Student: The target is the high frequency lysogenization protein HflD homolog from Marinobacter nauticus.

Target sequence: MSRSLHDQTLALAGLCQAATLVQQIAHNGNCNEDSLETCIRSLFATNPASTLDVYGGELSDIREGLTVLSTVLAQHGQPQDVEILRYMFNLIQLEAKLKRSPDMLDVIGNRIEQARHTASHFGYSHSNLLGNLASIYADTISTFRLRIQVTGNPQILQRNENADKVRALLLAGIRSAVLWRQSGGHRWQLIFTRKKVISHARELLR

Starting binder: MSKDNFREAFYSIIVKQILEDDFDDEELQHFKRFLKHLMKKYGFSEEELIKYLASFSPEELFKIFKKFLKENGLKLN

A model of the two together, with the target as the first chain:
């Protein structure tokens, strides 16, 4: 996997897009559906030719993530941007725990491959696929002591369709965190040298 | 939201993750050591540590952290 700032920025944008969509669903009961498809489709990208191919091959496919990423890291955000940061860092932490759990990684990989047929038949935003992916998350990631507290409207989050979308997006976020690590991403970069990522994300948005 | 308030929120997220008893992320072990060093040196609570970290720009904090690494014979990975 490439260890470039470019690939790291794209992976962080994918992570940020998943977190942003979780926030949208949790508060509004809906989200940007094209952005959702990008995130869910990314789970099925085996042997991609490039990091951008994970997200569909066009910068427009990951534009929402790039936009929000450049804002939330810039330290001039709104209170809701803190919520997105919290999701992103929790997803990175879950990835770190998953990295130390190779049996769980194998289970997730096998179940994603089994779900590929559902994705081909119904598409990447269909409730059958999202429910399947949510069950993968519940059976694996949710067994860690660390639980991501999704904040929002309890009535919205209690509906199965919204809970399934949230869990599927959290799984996709962890996949983006894996990609970020594989591309040479480290949390200390986000702590100390995040200006490089912000600048590159802004270049890509031009 | 003021820059200092956003920085405090940012470091609150980070510090709470790193100082968990079962935190075992290899990439941040040196930074965890650094945080523990600061808490011991100044007698900080977690809240006081967060405010201290937030009082610096990222670049200033990085310089302090790099000095800590050099004094302890450590390097970033």

Tutor: All structures and binding effects here are computed, not measured.

Student: The first step changes lysine 3 to glutamate and phenylalanine 10 to arginine. Binder Lys3 touches target His76, and Phe10 meets target Leu85, Phe89, Ile191 and Arg194. True or false: predicted binding weakens.

Tutor: True, by a lot, so the starting design remains our reference. Glu3 touches target Gln75. Arg10 hydrogen-bonds to the target backbone at Leu73 and Ala74, but leaves Phe89 and Ile191 and sits near the positive Arg194. Losing that nonpolar contact may be costly in this setting, though neither substitution is isolated.

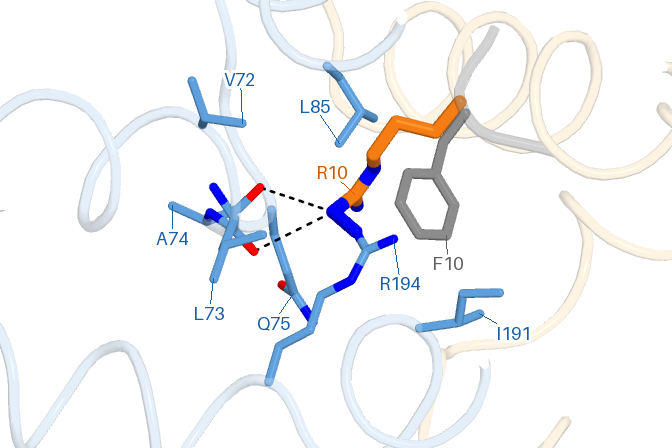
Phenylalanine 10 to arginine, old side chain gray and new orange, with target residues including Leu73, Ala74 and Arg194 in blue. In every panel, a dashed line is a polar contact in that particular model; some don't hold up in repeat predictions, and the text doesn't count them.

Student: Next come isoleucine 13 to leucine, glutamine 17 to tyrosine, glutamate 20 to histidine and aspartate 25 to glutamate. On the target, Ile13 touches Leu85, Arg86 and Phe89; Gln17 meets Phe89, Gln93 and Arg187; Glu20 has no steady partner; and Asp25 pairs with Arg181 and Arg187. Would the modelled grip loosen?

Tutor: Yes, it would. The new residues keep much the same partners, so local contacts don't explain it, although binder Met1 and Phe6 lose some contact.

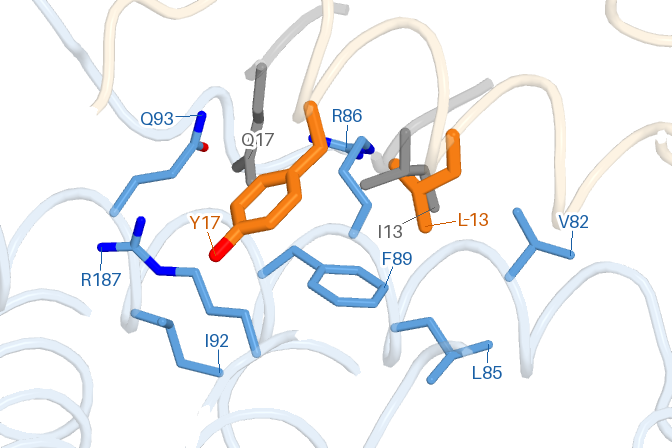
Glutamine 17 to tyrosine and isoleucine 13 to leucine, with target Leu85, Phe89, Gln93 and Arg187.

Student: Rate alanine 9 to tyrosine, leucine 28 to phenylalanine, leucine 61 to glycine and phenylalanine 65 to tyrosine: helps, hurts or neutral? Ala9 touches target Val82, Leu28 target Arg187 and Trp188, and the others target Phe192.

Tutor: Neutral, as predicted. Tyr9 and Tyr65 keep their partners, Phe28 shifts to target Gln93, and Gly61 only grazes target Phe192. Gains and losses could be cancelling.

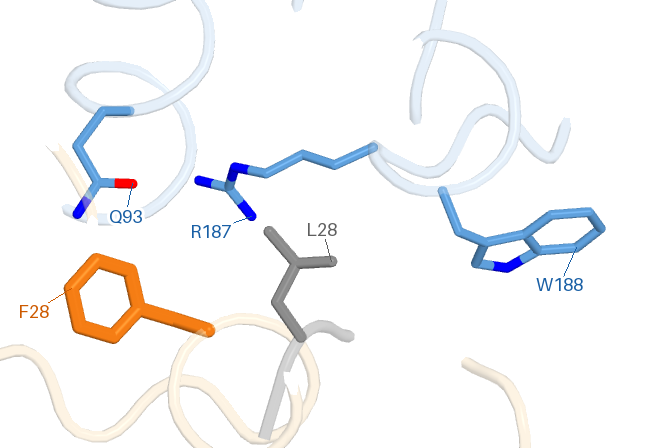
Leucine 28 to phenylalanine, with target Gln93, Arg187 and Trp188.

Student: Binder Ile14 rests against target Phe89 and Ile191. True or false: isoleucine 14 to valine weakens predicted binding.

Tutor: False; it is about equal. Valine reaches the same residues, so a smaller branched side chain apparently suffices. The reference keeps isoleucine.

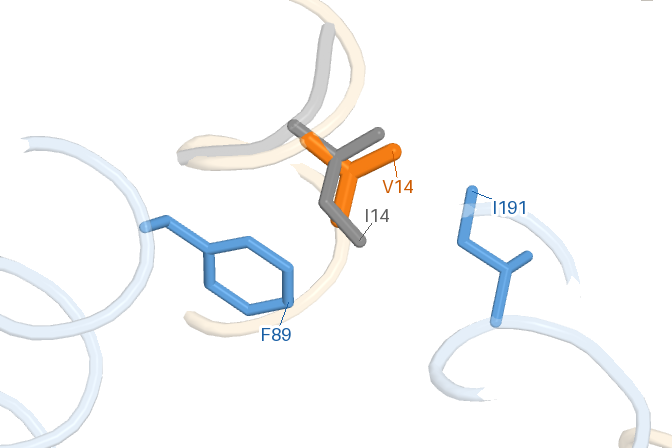
Isoleucine 14 to valine, with target Phe89 and Ile191.

Student: Binder Phe23 touches target Gln93. Would changing phenylalanine 23 to leucine cost grip?

Tutor: No, the computed grip holds, and the reference stands. Leu23 hydrogen-bonds to target Arg100 through its backbone, suggesting this loop can do without the ring.

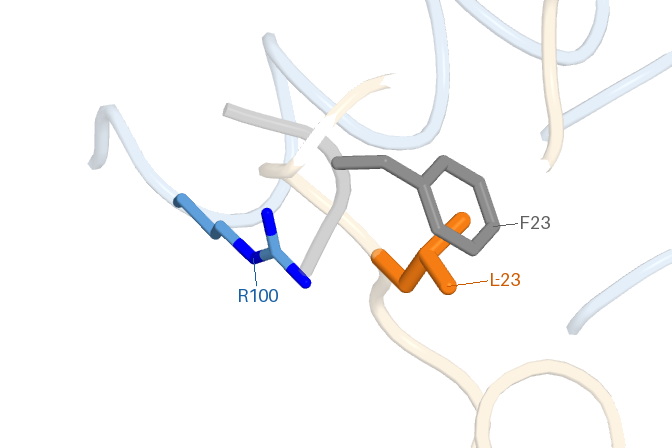
Phenylalanine 23 to leucine near target Arg100, with the old binder laid onto the new pose.

Student: Rate lysine 3 to glutamate, phenylalanine 6 to tyrosine, glutamine 17 to serine and leucine 28 to aspartate. On the target, Lys3 touches His76; Phe6 meets Gln75, Gly77, Asp81, Val82 and Leu85; Gln17 meets Phe89, Gln93 and Arg187; and Leu28 touches Arg187 and Trp188.

Tutor: They help predicted binding, and all enter the reference. Glu3 stays by target His76, Tyr6 hydrogen-bonds to target Val72's backbone, and Ser17 to target Arg187. Asp28 forms salt bridges with target Arg181 and Arg187 and hydrogen-bonds to the backbone of Arg187 and Trp188. An acid plausibly suits that basic patch, but the credit belongs to the group.

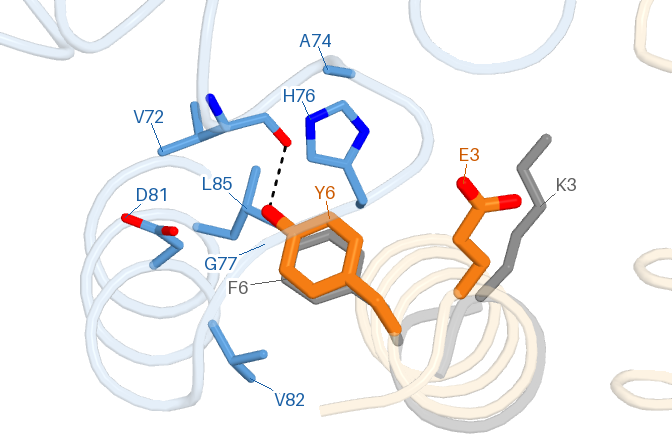
Phenylalanine 6 to tyrosine and lysine 3 to glutamate, with target Val72, His76 and Val82.

Student: Binder Met1 now lies along target Gly77, Gln78, Pro79 and Val82. True or false: methionine 1 to tryptophan weakens predicted binding.

Tutor: True, slightly. Trp1 retains only target Pro79 and Val82. A flexible chain may follow this surface better than a rigid ring.

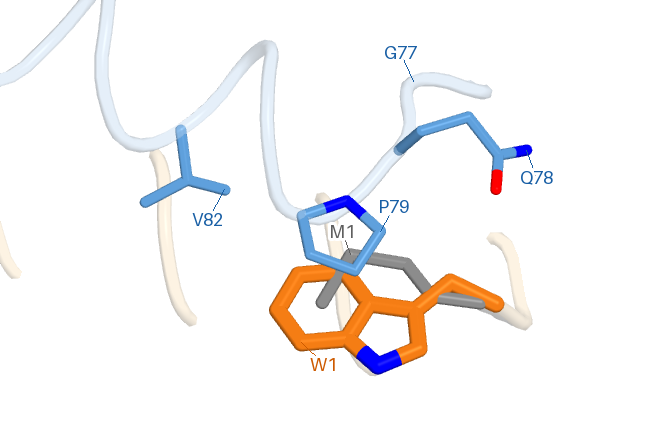
Methionine 1 to tryptophan, with target Gly77, Gln78, Pro79 and Val82.

Student: Binder Ser17 hydrogen-bonds to target Arg187. Would serine 17 to tyrosine loosen the grip?

Tutor: No, the expected grip is similar, and serine stays. Tyr17 instead hydrogen-bonds to the target backbone at Phe89, Asn90 and Gln93, perhaps an even trade.

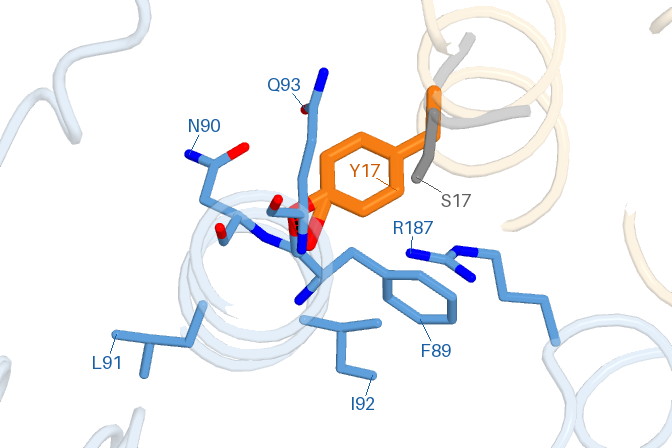
Serine 17 to tyrosine, with target Phe89, Asn90, Gln93 and Arg187.

Student: Rate methionine 1 to glutamate with tyrosine 6 to phenylalanine. Met1 follows target Gly77 to Pro79 and Val82, while Tyr6 bonds to target Val72's backbone.

Tutor: The pair hurts predicted binding. Glu1 hardly reaches the target, and Phe6, lacking the hydroxyl, loses that bond and shifts toward target Leu73 and Arg194. Either change could unsettle the binder's N-terminal end.

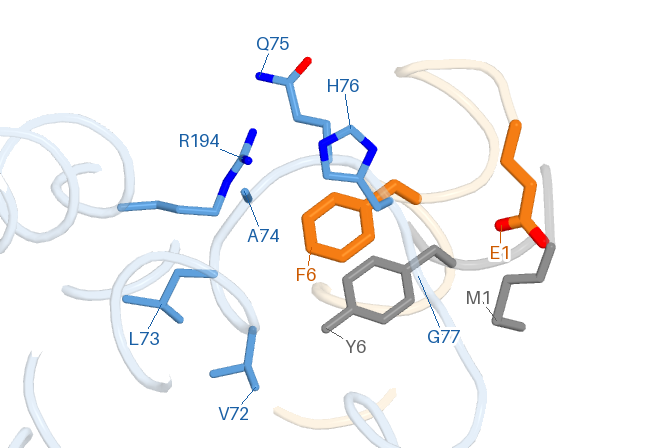
Tyrosine 6 to phenylalanine and methionine 1 to glutamate, with target Val72 through Gly77 and Arg194.

Student: Binder Phe23 now touches target Arg187, and Pro58 target Phe192. True or false: phenylalanine 23 to leucine with proline 58 to glutamate weakens predicted binding.

Tutor: False; it improves, and both join the reference. Leu23 only brushes target Arg187, while Glu58 forms a salt bridge with target Arg194. Leu23 alone was neutral earlier, so the new charge pair is the likelier cause, though the background differs. The gain comes despite binder Asp28 losing its salt bridges.

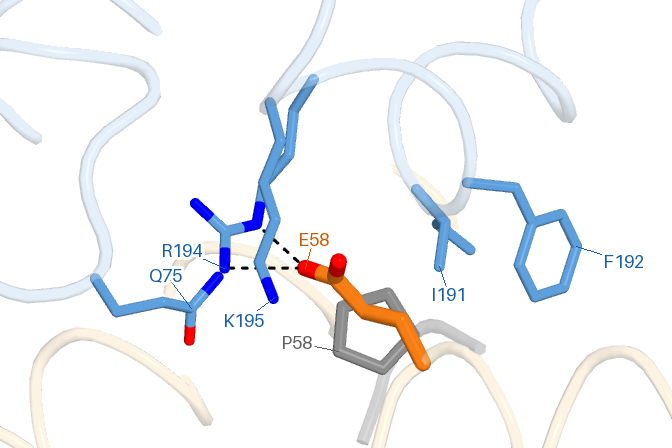
Proline 58 to glutamate, with target Phe192, Arg194 and Lys195.

Student: Binder Asp25 hydrogen-bonds to target His186, and Glu58 pairs with target Arg194. Would aspartate 25 to leucine with glutamate 58 to tyrosine cost grip?

Tutor: Yes, the modelled grip loosens greatly. Leu25 touches target Ala96, and Tyr58 lies against target Gln75, Ile191 and Arg194. These contacts probably cannot replace the acids' polar bonds, though the blame can't be divided.

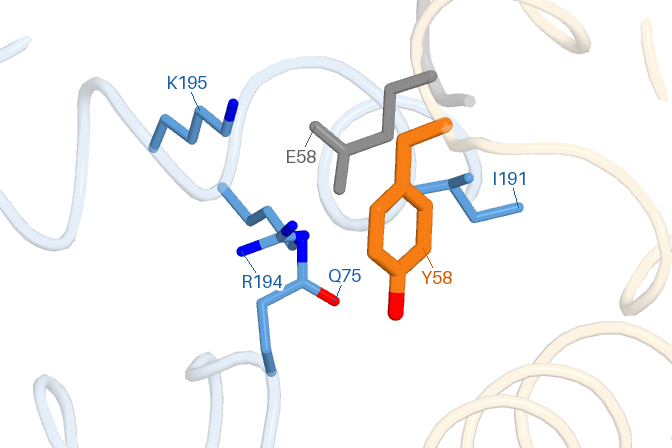
Glutamate 58 to tyrosine, with target Gln75, Ile191 and Arg194.

Student: Rate phenylalanine 10 to arginine alone. Phe10 currently touches target Leu73, Leu85, Leu190 and Arg194.

Tutor: It helps predicted binding slightly and enters the reference. Arg10 hydrogen-bonds to target Ala74's backbone and still touches Leu85 and Arg194, despite the latter's like charge. Unlike in the first step, the outgoing ring isn't touching target Phe89 or Ile191, so replacing it may cost less.

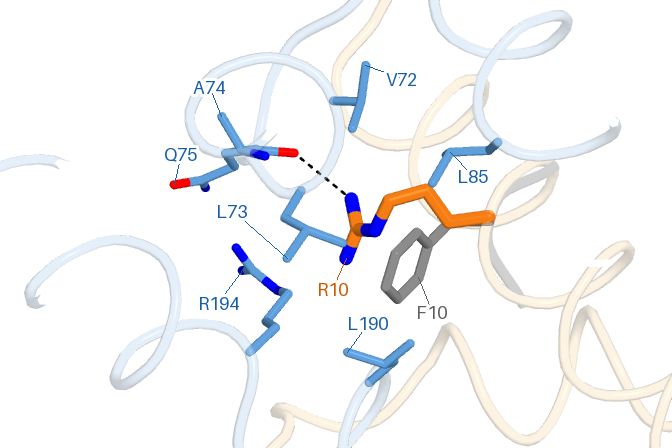
Phenylalanine 10 to arginine, with target Ala74, Leu85, Leu190 and Arg194.

Student: Binder Asp24 forms a salt bridge with target Arg100. True or false: aspartate 24 to tyrosine weakens predicted binding.

Tutor: False; it changes little, and aspartate stays. Tyr24 hydrogen-bonds to target Glu95 and Arg181 and leans on Ala96 and Lys99, which may offset the lost bridge.

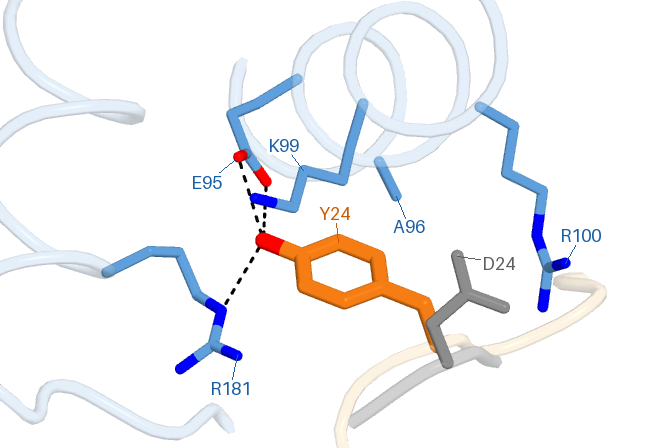
Aspartate 24 to tyrosine, with target Glu95, Arg100 and Arg181.

Student: Binder Arg10 bonds to target Ala74's backbone, and Glu27 to target His186 and Trp188. Would arginine 10 to serine with glutamate 27 to asparagine loosen the grip?

Tutor: Yes, the computed grip weakens. Ser10 hydrogen-bonds to target Arg194 instead, and Asn27 merely touches target Trp188. The shorter side chains probably cannot make the former bonds, and either loss could matter.

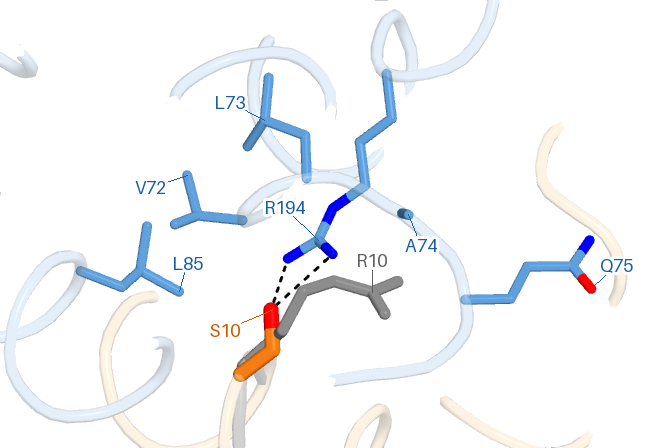
Arginine 10 to serine, with target Ala74, Leu85 and Arg194.

Student: Which design is best overall?

Tutor: The current reference, predicted to bind far better than the start. It carries Glu3, Tyr6, Arg10, Ser17, Leu23, Asp28 and Glu58.

Final binder: MSEDNYREARYSIIVKSILEDDLDDEEDQHFKRFLKHLMKKYGFSEEELIKYLASFSEEELFKIFKKFLKENGLKLN

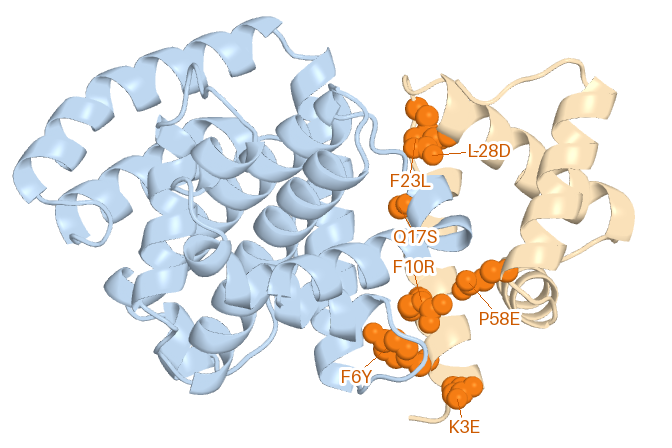
The final complex, target pale blue and binder pale orange, with side chains that differ from the start as orange spheres.

Student: What does this target want from a binder?

Tutor: The predictions favor nonpolar contacts bordered by polar bonds. Binder Ile13 and Ile14 cover target Leu85, Phe89 and Ile191, while binder Phe31, Leu61, Phe62 and Phe65 gather around target Trp188 and Phe192. Near the target's stretch from Val72 to Pro79, they favor a flexible Met1, with Tyr6 and Arg10 reaching the backbone, although arginine's value depends on the surrounding design.

They also favor acids at binder positions 25, 27 and 28, facing target His186 to Trp188, and at 58, facing target Arg194. Positions 14, 17, 23 and 24 tolerate the single substitutions tried. They lean against tryptophan at 1 and, on evidence from paired substitutions only, against removing Tyr6's hydroxyl, shortening Arg10 and Glu27, or replacing the acids at 25 and 58 with bulky uncharged residues.